Point mutations in a nanobody designed against an Impact N-terminal domain-containing protein from Bacillota

Target sequence: MNYKTIKNDGIFEEEIKKSRFICQLKRVDTEEEGRQFIAQIKKEHYKATHSCSAMIIGEHAEIKRSSDDGEPSGTAGVPMLTVLEKQGLTNVVAVVTRYFGGIKLGAGGLIRAYSGSVANALKENWSS

Starting nanobody (VHH) sequence: EVQLVESGGGLVQAGGSLRLSCVASGITSGELDMAWYRQPPGNERDWVATIIRDKKLYADSVKGRFTVSRDNAKNTLYLQMNSLEPEDTATYYCWDIVTQIWGQGTLVTVSS

Predicted structure:
Amino acid sequence: MNYKTIKNDGIFEEEIKKSRFICQLKRVDTEEEGRQFIAQIKKEHYKATHSCSAMIIGEHAEIKRSSDDGEPSGTAGVPMLTVLEKQGLTNVVAVVTRYFGGIKLGAGGLIRAYSGSVANALKENWSS
Amino acid sequence: EVQLVESGGGLVQAGGSLRLSCVASGITSGELDMAWYRQPPGNERDWVATIIRDKKLYADSVKGRFTVSRDNAKNTLYLQMNSLEPEDTATYYCWDIVTQIWGQGTLVTVSS
Repeated sequence: MNYKTIKNDGIFEEEIKKSRFICQLKRVDTEEEGRQFIAQIKKEHYKATHSCSAMIIGEHAEIKRSSDDGEPSGTAGVPMLTVLEKQGLTNVVAVVTRYFGGIKLGAGGLIRAYSGSVANALKENWSS
Repeated sequence: EVQLVESGGGLVQAGGSLRLSCVASGITSGELDMAWYRQPPGNERDWVATIIRDKKLYADSVKGRFTVSRDNAKNTLYLQMNSLEPEDTATYYCWDIVTQIWGQGTLVTVSS
């Protein structure tokens, strides 16, 4: 059996056009654990505008889930999932929480913000 | 290590066409998920187009005139630019969604 996951749970935060994006990564073994983590983050950040998510579960990455959580369709969850998938990861959930700062980013900006948040969180977790 | 190199920029008269290329090296996935951006002189870098999975997305200012495409076998992203206007003058960059890496840029100048 040979699969790849994150070394440690991680967090990365950045500000883009006054919006605050907080990416949290967690190693999980089941879809239910991933859903529980997403629910925990939404509860902790109940005032946030969005808590978008992506997860990949299984030794062969057989379960893949994503959510835009109120962002326009395909602008958050799919970009996040794409980063996880192409890094060859499984048994991982990513949640990116956005506190809206009053400036809309447009489709291109959202894709960049959400994919970038996950990519940067992985770099912080990977290099340590 | 991923590296991105744009080419195909140059001087063109308004109404003309150009095709930009971005060659990606070091990509381990067979499918490119990438975007084009442009930076007009003295301005911020603006989104132009994205190709991700089976979707192509465009900024309103270029819809109907620009087409993004890719050749995954050649690790090359393309931007076909038709009906060029002076306002399209900019340095054009490709950007990789997974690695967040930018190319060096290729200058497009559209003269009236």

The site comprises two helical stretches of the target, Val78 to Gln87 and Ala107 to Lys123, and the loop from Ser73 to Thr75. Nanobody residues are numbered sequentially, not by an antibody scheme. All structures are computed, and every statement about binding is inferred from them without measurement. Each candidate is compared with its parent, the best design up to that point.

1. The first mutation is leucine 32 to glutamate, in CDR1, where the leucine only grazes target Lys86. The modelled interface deteriorates. Glu32 is just as marginal and forms no salt bridge with the lysine, so it may add a charge that finds no partner. The starting design remains the parent.

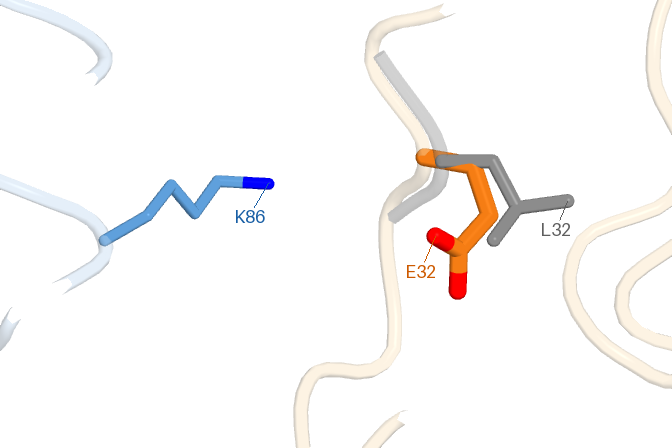
Leucine 32 to glutamate near target Lys86, with the old side chain gray, the new one orange and target residues blue. These views use one predicted model apiece and draw its polar contacts as dashes; the text follows the consensus of the predictions, so the two can differ.

2. This candidate combines leucine 32 to tyrosine, aspartate 33 to glycine and valine 98 to leucine. Leu32 grazes target Lys86, Asp33 forms a salt bridge with it and rests on Thr82, and Val98 of CDR3 lies against Lys86 and Gln87. Predicted affinity is much lower. Tyr32 hydrogen-bonds to Lys86, but Gly33 holds no stable contact, Leu98 retains only Lys86, and binder Ser29 and Glu31 release that lysine. Emptying position 33 may contribute, although the mutations are not separated here.

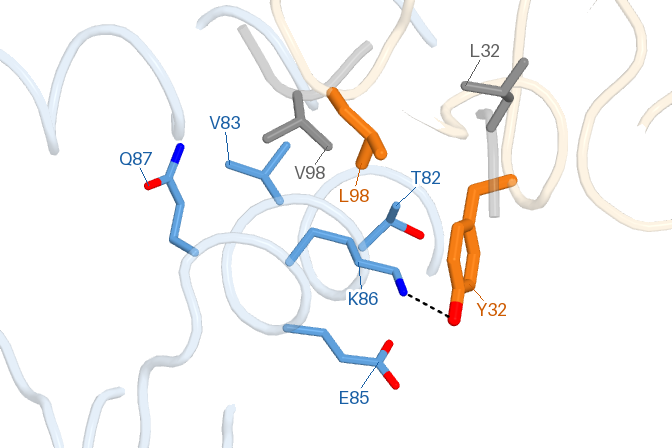
Valine 98 to leucine and leucine 32 to tyrosine, with target Thr82, Lys86 and Gln87.

3. CDR3 isoleucine 97, in light contact with target Val83, Ile111 and Ser115, is mutated to histidine. The candidate is predicted to bind far more weakly. His97 hydrogen-bonds to the Pro79 backbone and presses on Pro79, Thr82 and Ser115, while binder Arg53 loses its hydrogen bond to Thr82. A polar ring probably suits this largely nonpolar patch poorly, despite the added contacts.

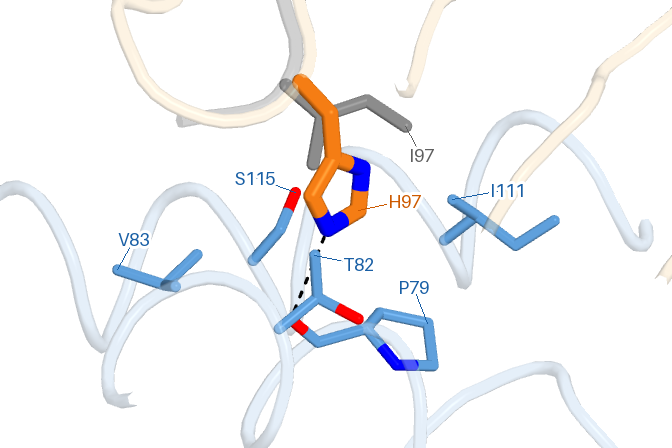
Isoleucine 97 to histidine among target Pro79, Thr82, Val83, Ile111 and Ser115.

4. Aspartate 33 to asparagine, isoleucine 52 to tyrosine and isoleucine 97 to valine are made together. Asp33 engages target Thr82 and Lys86, Ile52 of CDR2 sits on Pro79, and Ile97 skims Val83, Ile111 and Ser115. The combination is predicted to weaken binding. Tyr52 gains hydrogen bonds to Thr82 and the Val78 backbone, Asn33 and Val97 touch the target only lightly, and binder Glu31 loses its backbone hydrogen bond to Lys86. The cost cannot be assigned to one mutation.

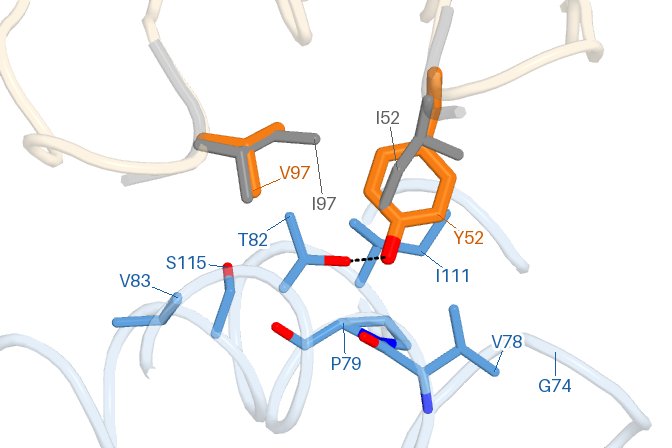
Isoleucine 52 to tyrosine and isoleucine 97 to valine, with target Val78, Pro79, Thr82 and Ile111.

5. Next come serine 29 to tyrosine, lysine 55 to arginine and threonine 99 to glutamate, one in each CDR. Ser29 rests on target Lys86, Lys55 brushes Gly74, and Thr99 makes a backbone hydrogen bond to Lys123. The modelled interface improves, and this candidate becomes the parent. Tyr29 stays on Lys86, Arg55 hydrogen-bonds to the Ser73 backbone, and Glu99 only skirts Gln87 and Lys123. An acid near Lys123 may be favorable, but no mutation can be credited individually.

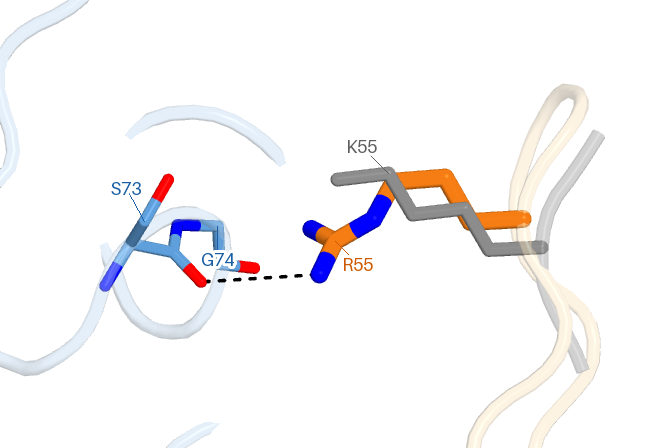
Lysine 55 to arginine beside target Ser73 and Gly74.

6. In CDR2, leucine 57 to phenylalanine replaces a residue that scarcely reaches target Ile111. Predicted affinity is higher, and the mutation is carried forward. Phe57 lies against both Gly74 and Ile111, although binder Arg55 gives up its hydrogen bond to Ser73. The larger ring probably covers nonpolar surface between loop and helix that leucine leaves exposed.

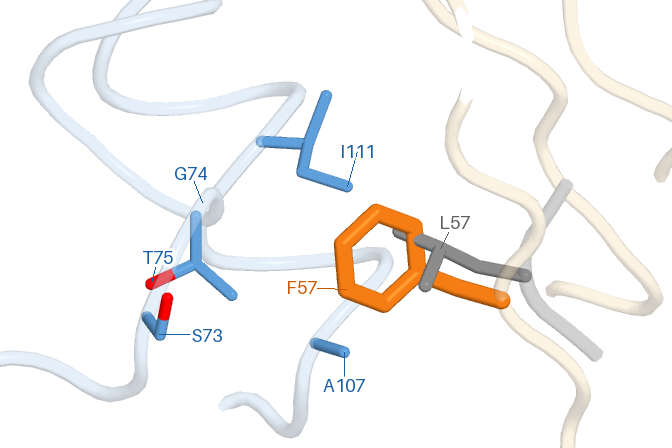
Leucine 57 to phenylalanine, with target Gly74, Ala107 and Ile111.

7. Glutamine 100 to aspartate alters a CDR3 residue that hydrogen-bonds to target Ser115 and rests on Ala119. This candidate is predicted to bind more weakly. Asp100 trades both contacts for a salt bridge with Arg112. The longer, neutral glutamine seems to fit the helix better, and an ion pair may not repay the loss.

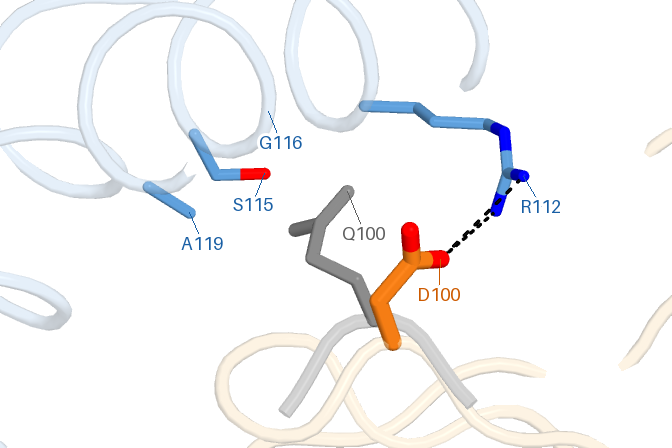
Glutamine 100 to aspartate near target Arg112, Ser115 and Ala119.

8. Aspartate 33 to glycine is now made alone, at the position contacting target Thr82 and Lys86. The modelled interface deteriorates sharply. Gly33 has no lasting contact, and binder Gln100 loses its hydrogen bond to Ser115, although Arg55 and Ile97 gain contacts. Glycine probably leaves a gap over Thr82 and may loosen CDR1, which could also explain much of candidate 2.

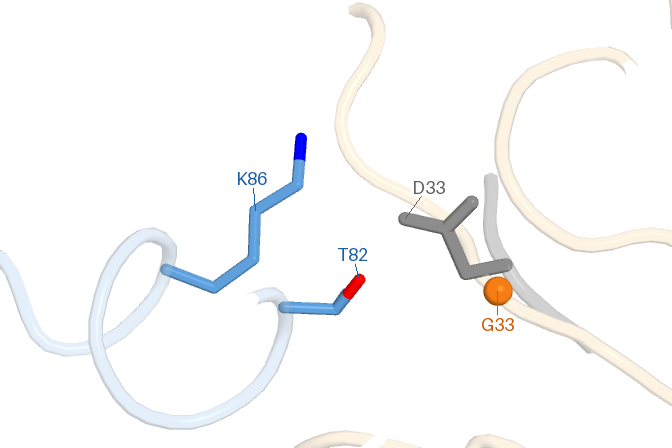
Aspartate 33 to glycine, with target Thr82 and Lys86.

9. CDR2 arginine 53 is mutated to proline. The arginine lies along target Val78, hydrogen-bonds to Thr82 and pairs with Glu85. The mutation is predicted to weaken binding greatly. Pro53 manages only a glancing contact with Thr82. It lacks the reach and charge to meet Glu85, and may also distort the loop.

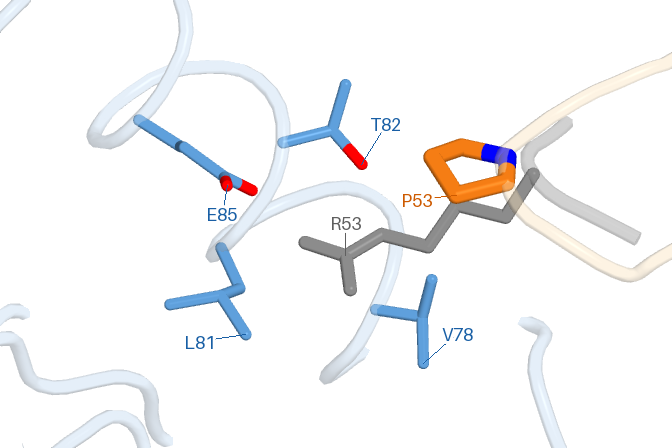
Arginine 53 to proline near target Val78, Thr82 and Glu85.

10. This candidate carries leucine 32 to phenylalanine, aspartate 33 to serine and isoleucine 52 to alanine. Leu32 grazes target Lys86, Asp33 engages Thr82 and Lys86, and Ile52 covers Val78 and Pro79. Predicted affinity is far lower. Phe32 makes no consistent contact, and Ser33 and Ala52 hardly reach the helix. Binder Tyr37 and Trp47 gain contacts, but Thr50 and Phe57 leave Ile111, and Arg53 loses its hydrogen bond. Shrinking two side chains may shift the whole nanobody, though individual effects are unresolved.

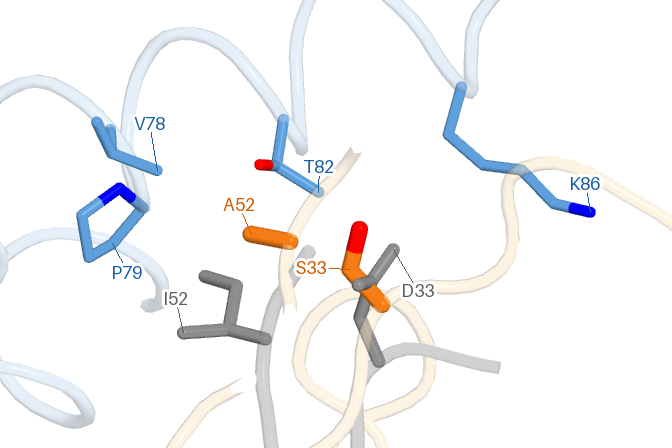
Isoleucine 52 to alanine and aspartate 33 to serine, with target Val78, Pro79, Thr82 and Lys86.

11. Isoleucine 97 to asparagine places an amide where the parent lightly touches target Val83, Ile111 and Ser115. The candidate is predicted to bind much more weakly. Asn97 only brushes Ile111, Arg112 and Ser115, while binder Ile52 leaves Val78 and Gln100 loses its hydrogen bond. As with histidine, a polar group seems costly here.

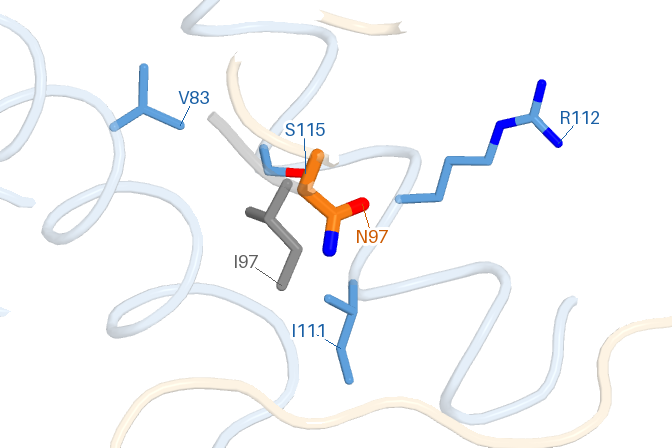
Isoleucine 97 to asparagine among target Val83, Ile111, Arg112 and Ser115.

12. CDR2 threonine 50, which sits against target Ile111, is mutated to tryptophan. The modelled interface deteriorates markedly. Trp50 keeps Ile111 and adds Pro79, and binder Tyr37 and Ile97 also gain contacts. These contacts do not explain the result, although the indole may be too bulky for the space.

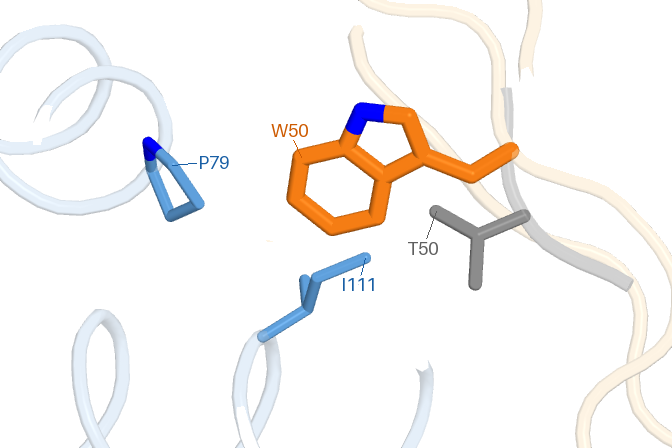
Threonine 50 to tryptophan, with target Pro79 and Ile111.

13. Aspartate 33 to asparagine is made on its own, again at the residue that rests on target Thr82 and pairs with Lys86. The candidate is predicted to bind more tightly and becomes the parent. Asn33 keeps the Thr82 contact, while binder Glu31 exchanges its backbone hydrogen bond for a salt bridge with Lys86. Binder Arg53 also comes near that like-charged lysine. Position 33 thus seems to need a side chain on Thr82 more than a charge, and the loss in candidate 4 probably involves its other mutations.

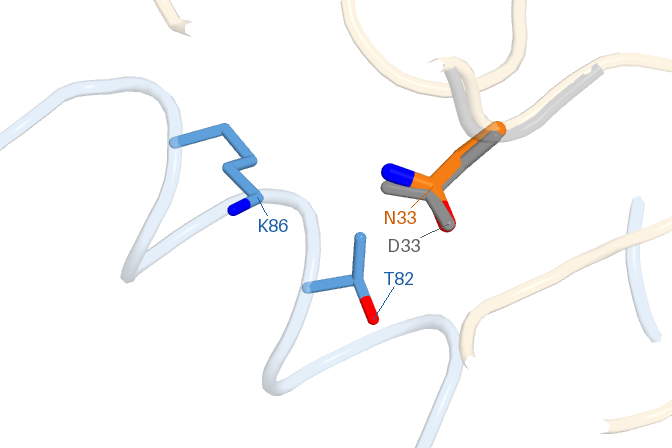
Aspartate 33 to asparagine beside target Thr82 and Lys86.

14. Isoleucine 97, now seated on target Ile111, is mutated to leucine. Predicted affinity is essentially unchanged, and the parent is retained. Leu97 lies against Pro79, Thr82 and Ser115, much as histidine does, which suggests that nonpolar character matters more here than the exact contacts.

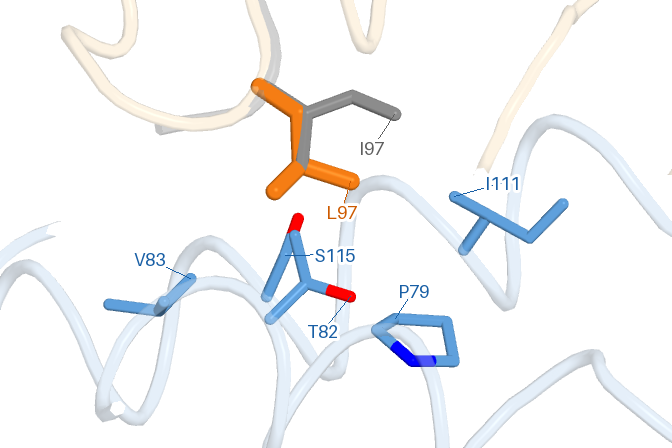
Isoleucine 97 to leucine among target Pro79, Thr82, Ile111 and Ser115.

15. Tyrosine 29 to serine restores the starting residue where the ring rests on target Lys86. The modelled interface is comparable, so the tyrosine stays. Ser29 only grazes the lysine, implying that the ring contributes little in this parent.

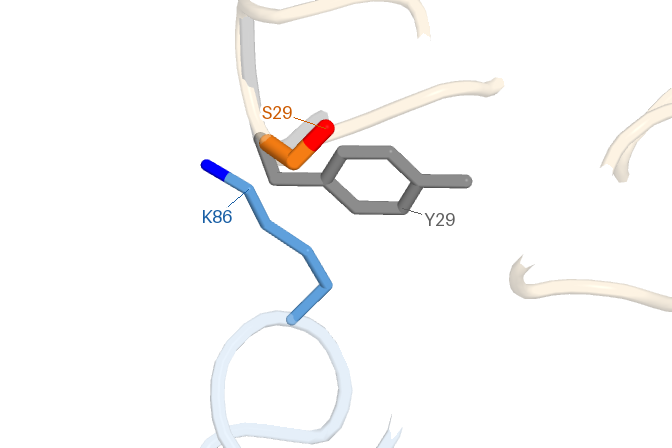
Tyrosine 29 to serine near target Lys86.

16. Arginine 55 to leucine changes a residue in faint contact with target Ser73 and Gly74. The candidate is predicted to bind about as tightly, and the parent stands. Leu55 merely brushes Gly74, so this position appears peripheral.

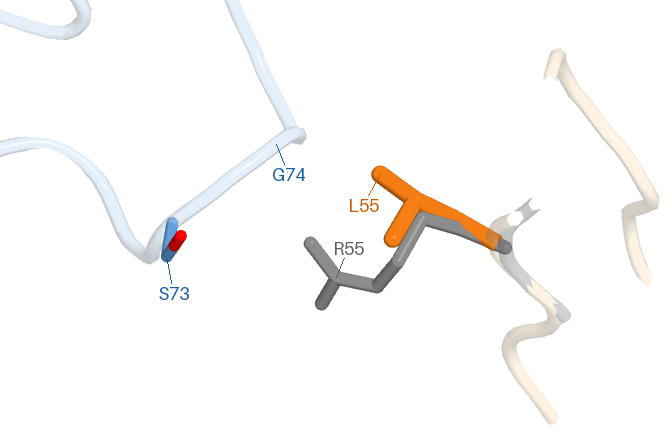
Arginine 55 to leucine beside target Ser73 and Gly74.

The best design overall is candidate 13, which carries Tyr29, Asn33, Arg55, Phe57 and Glu99. Its interface is modelled with confidence, and its predicted affinity is far higher than that of the starting design.

Final sequence: EVQLVESGGGLVQAGGSLRLSCVASGITYGELNMAWYRQPPGNERDWVATIIRDRKFYADSVKGRFTVSRDNAKNTLYLQMNSLEPEDTATYYCWDIVEQIWGQGTLVTVSS

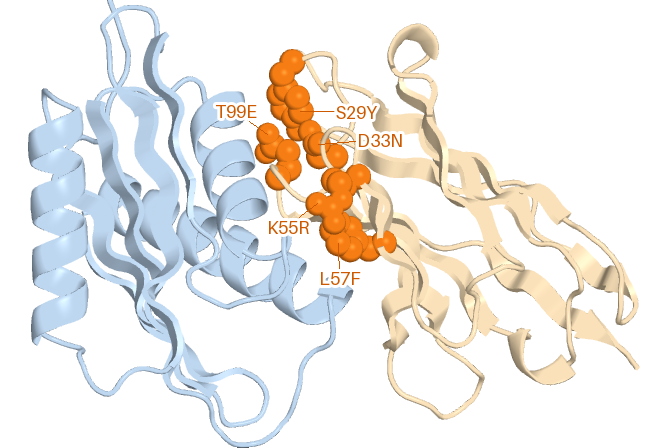
The final complex, with the target pale blue, the binder pale orange and side chains that differ from the start as orange spheres.

The predictions favor a binder that covers the nonpolar patch around target Pro79 and Ile111 with well-fitted side chains: phenylalanine at 57, isoleucine or leucine at 97 and a compact threonine at 50. Ile52 also covers this patch, though it is never varied alone. Around it, they favor binder Arg53 reaching target Thr82 and Glu85, a neutral Asn33 on Thr82 with Glu31 pairing with Lys86, and Gln100 on Ser115 and Ala119. Binder Trp47 on target Ala107 and Gly108, and Trp95 and Trp102 on Arg112, complete the interface but are untested. Positions 29 and 55 appear tolerant. The predictions disfavor polar residues at 97, glycine at 33, proline at 53, tryptophan at 50, glutamate at 32 and aspartate at 100, and an extra hydrogen bond or salt bridge does not by itself raise predicted affinity.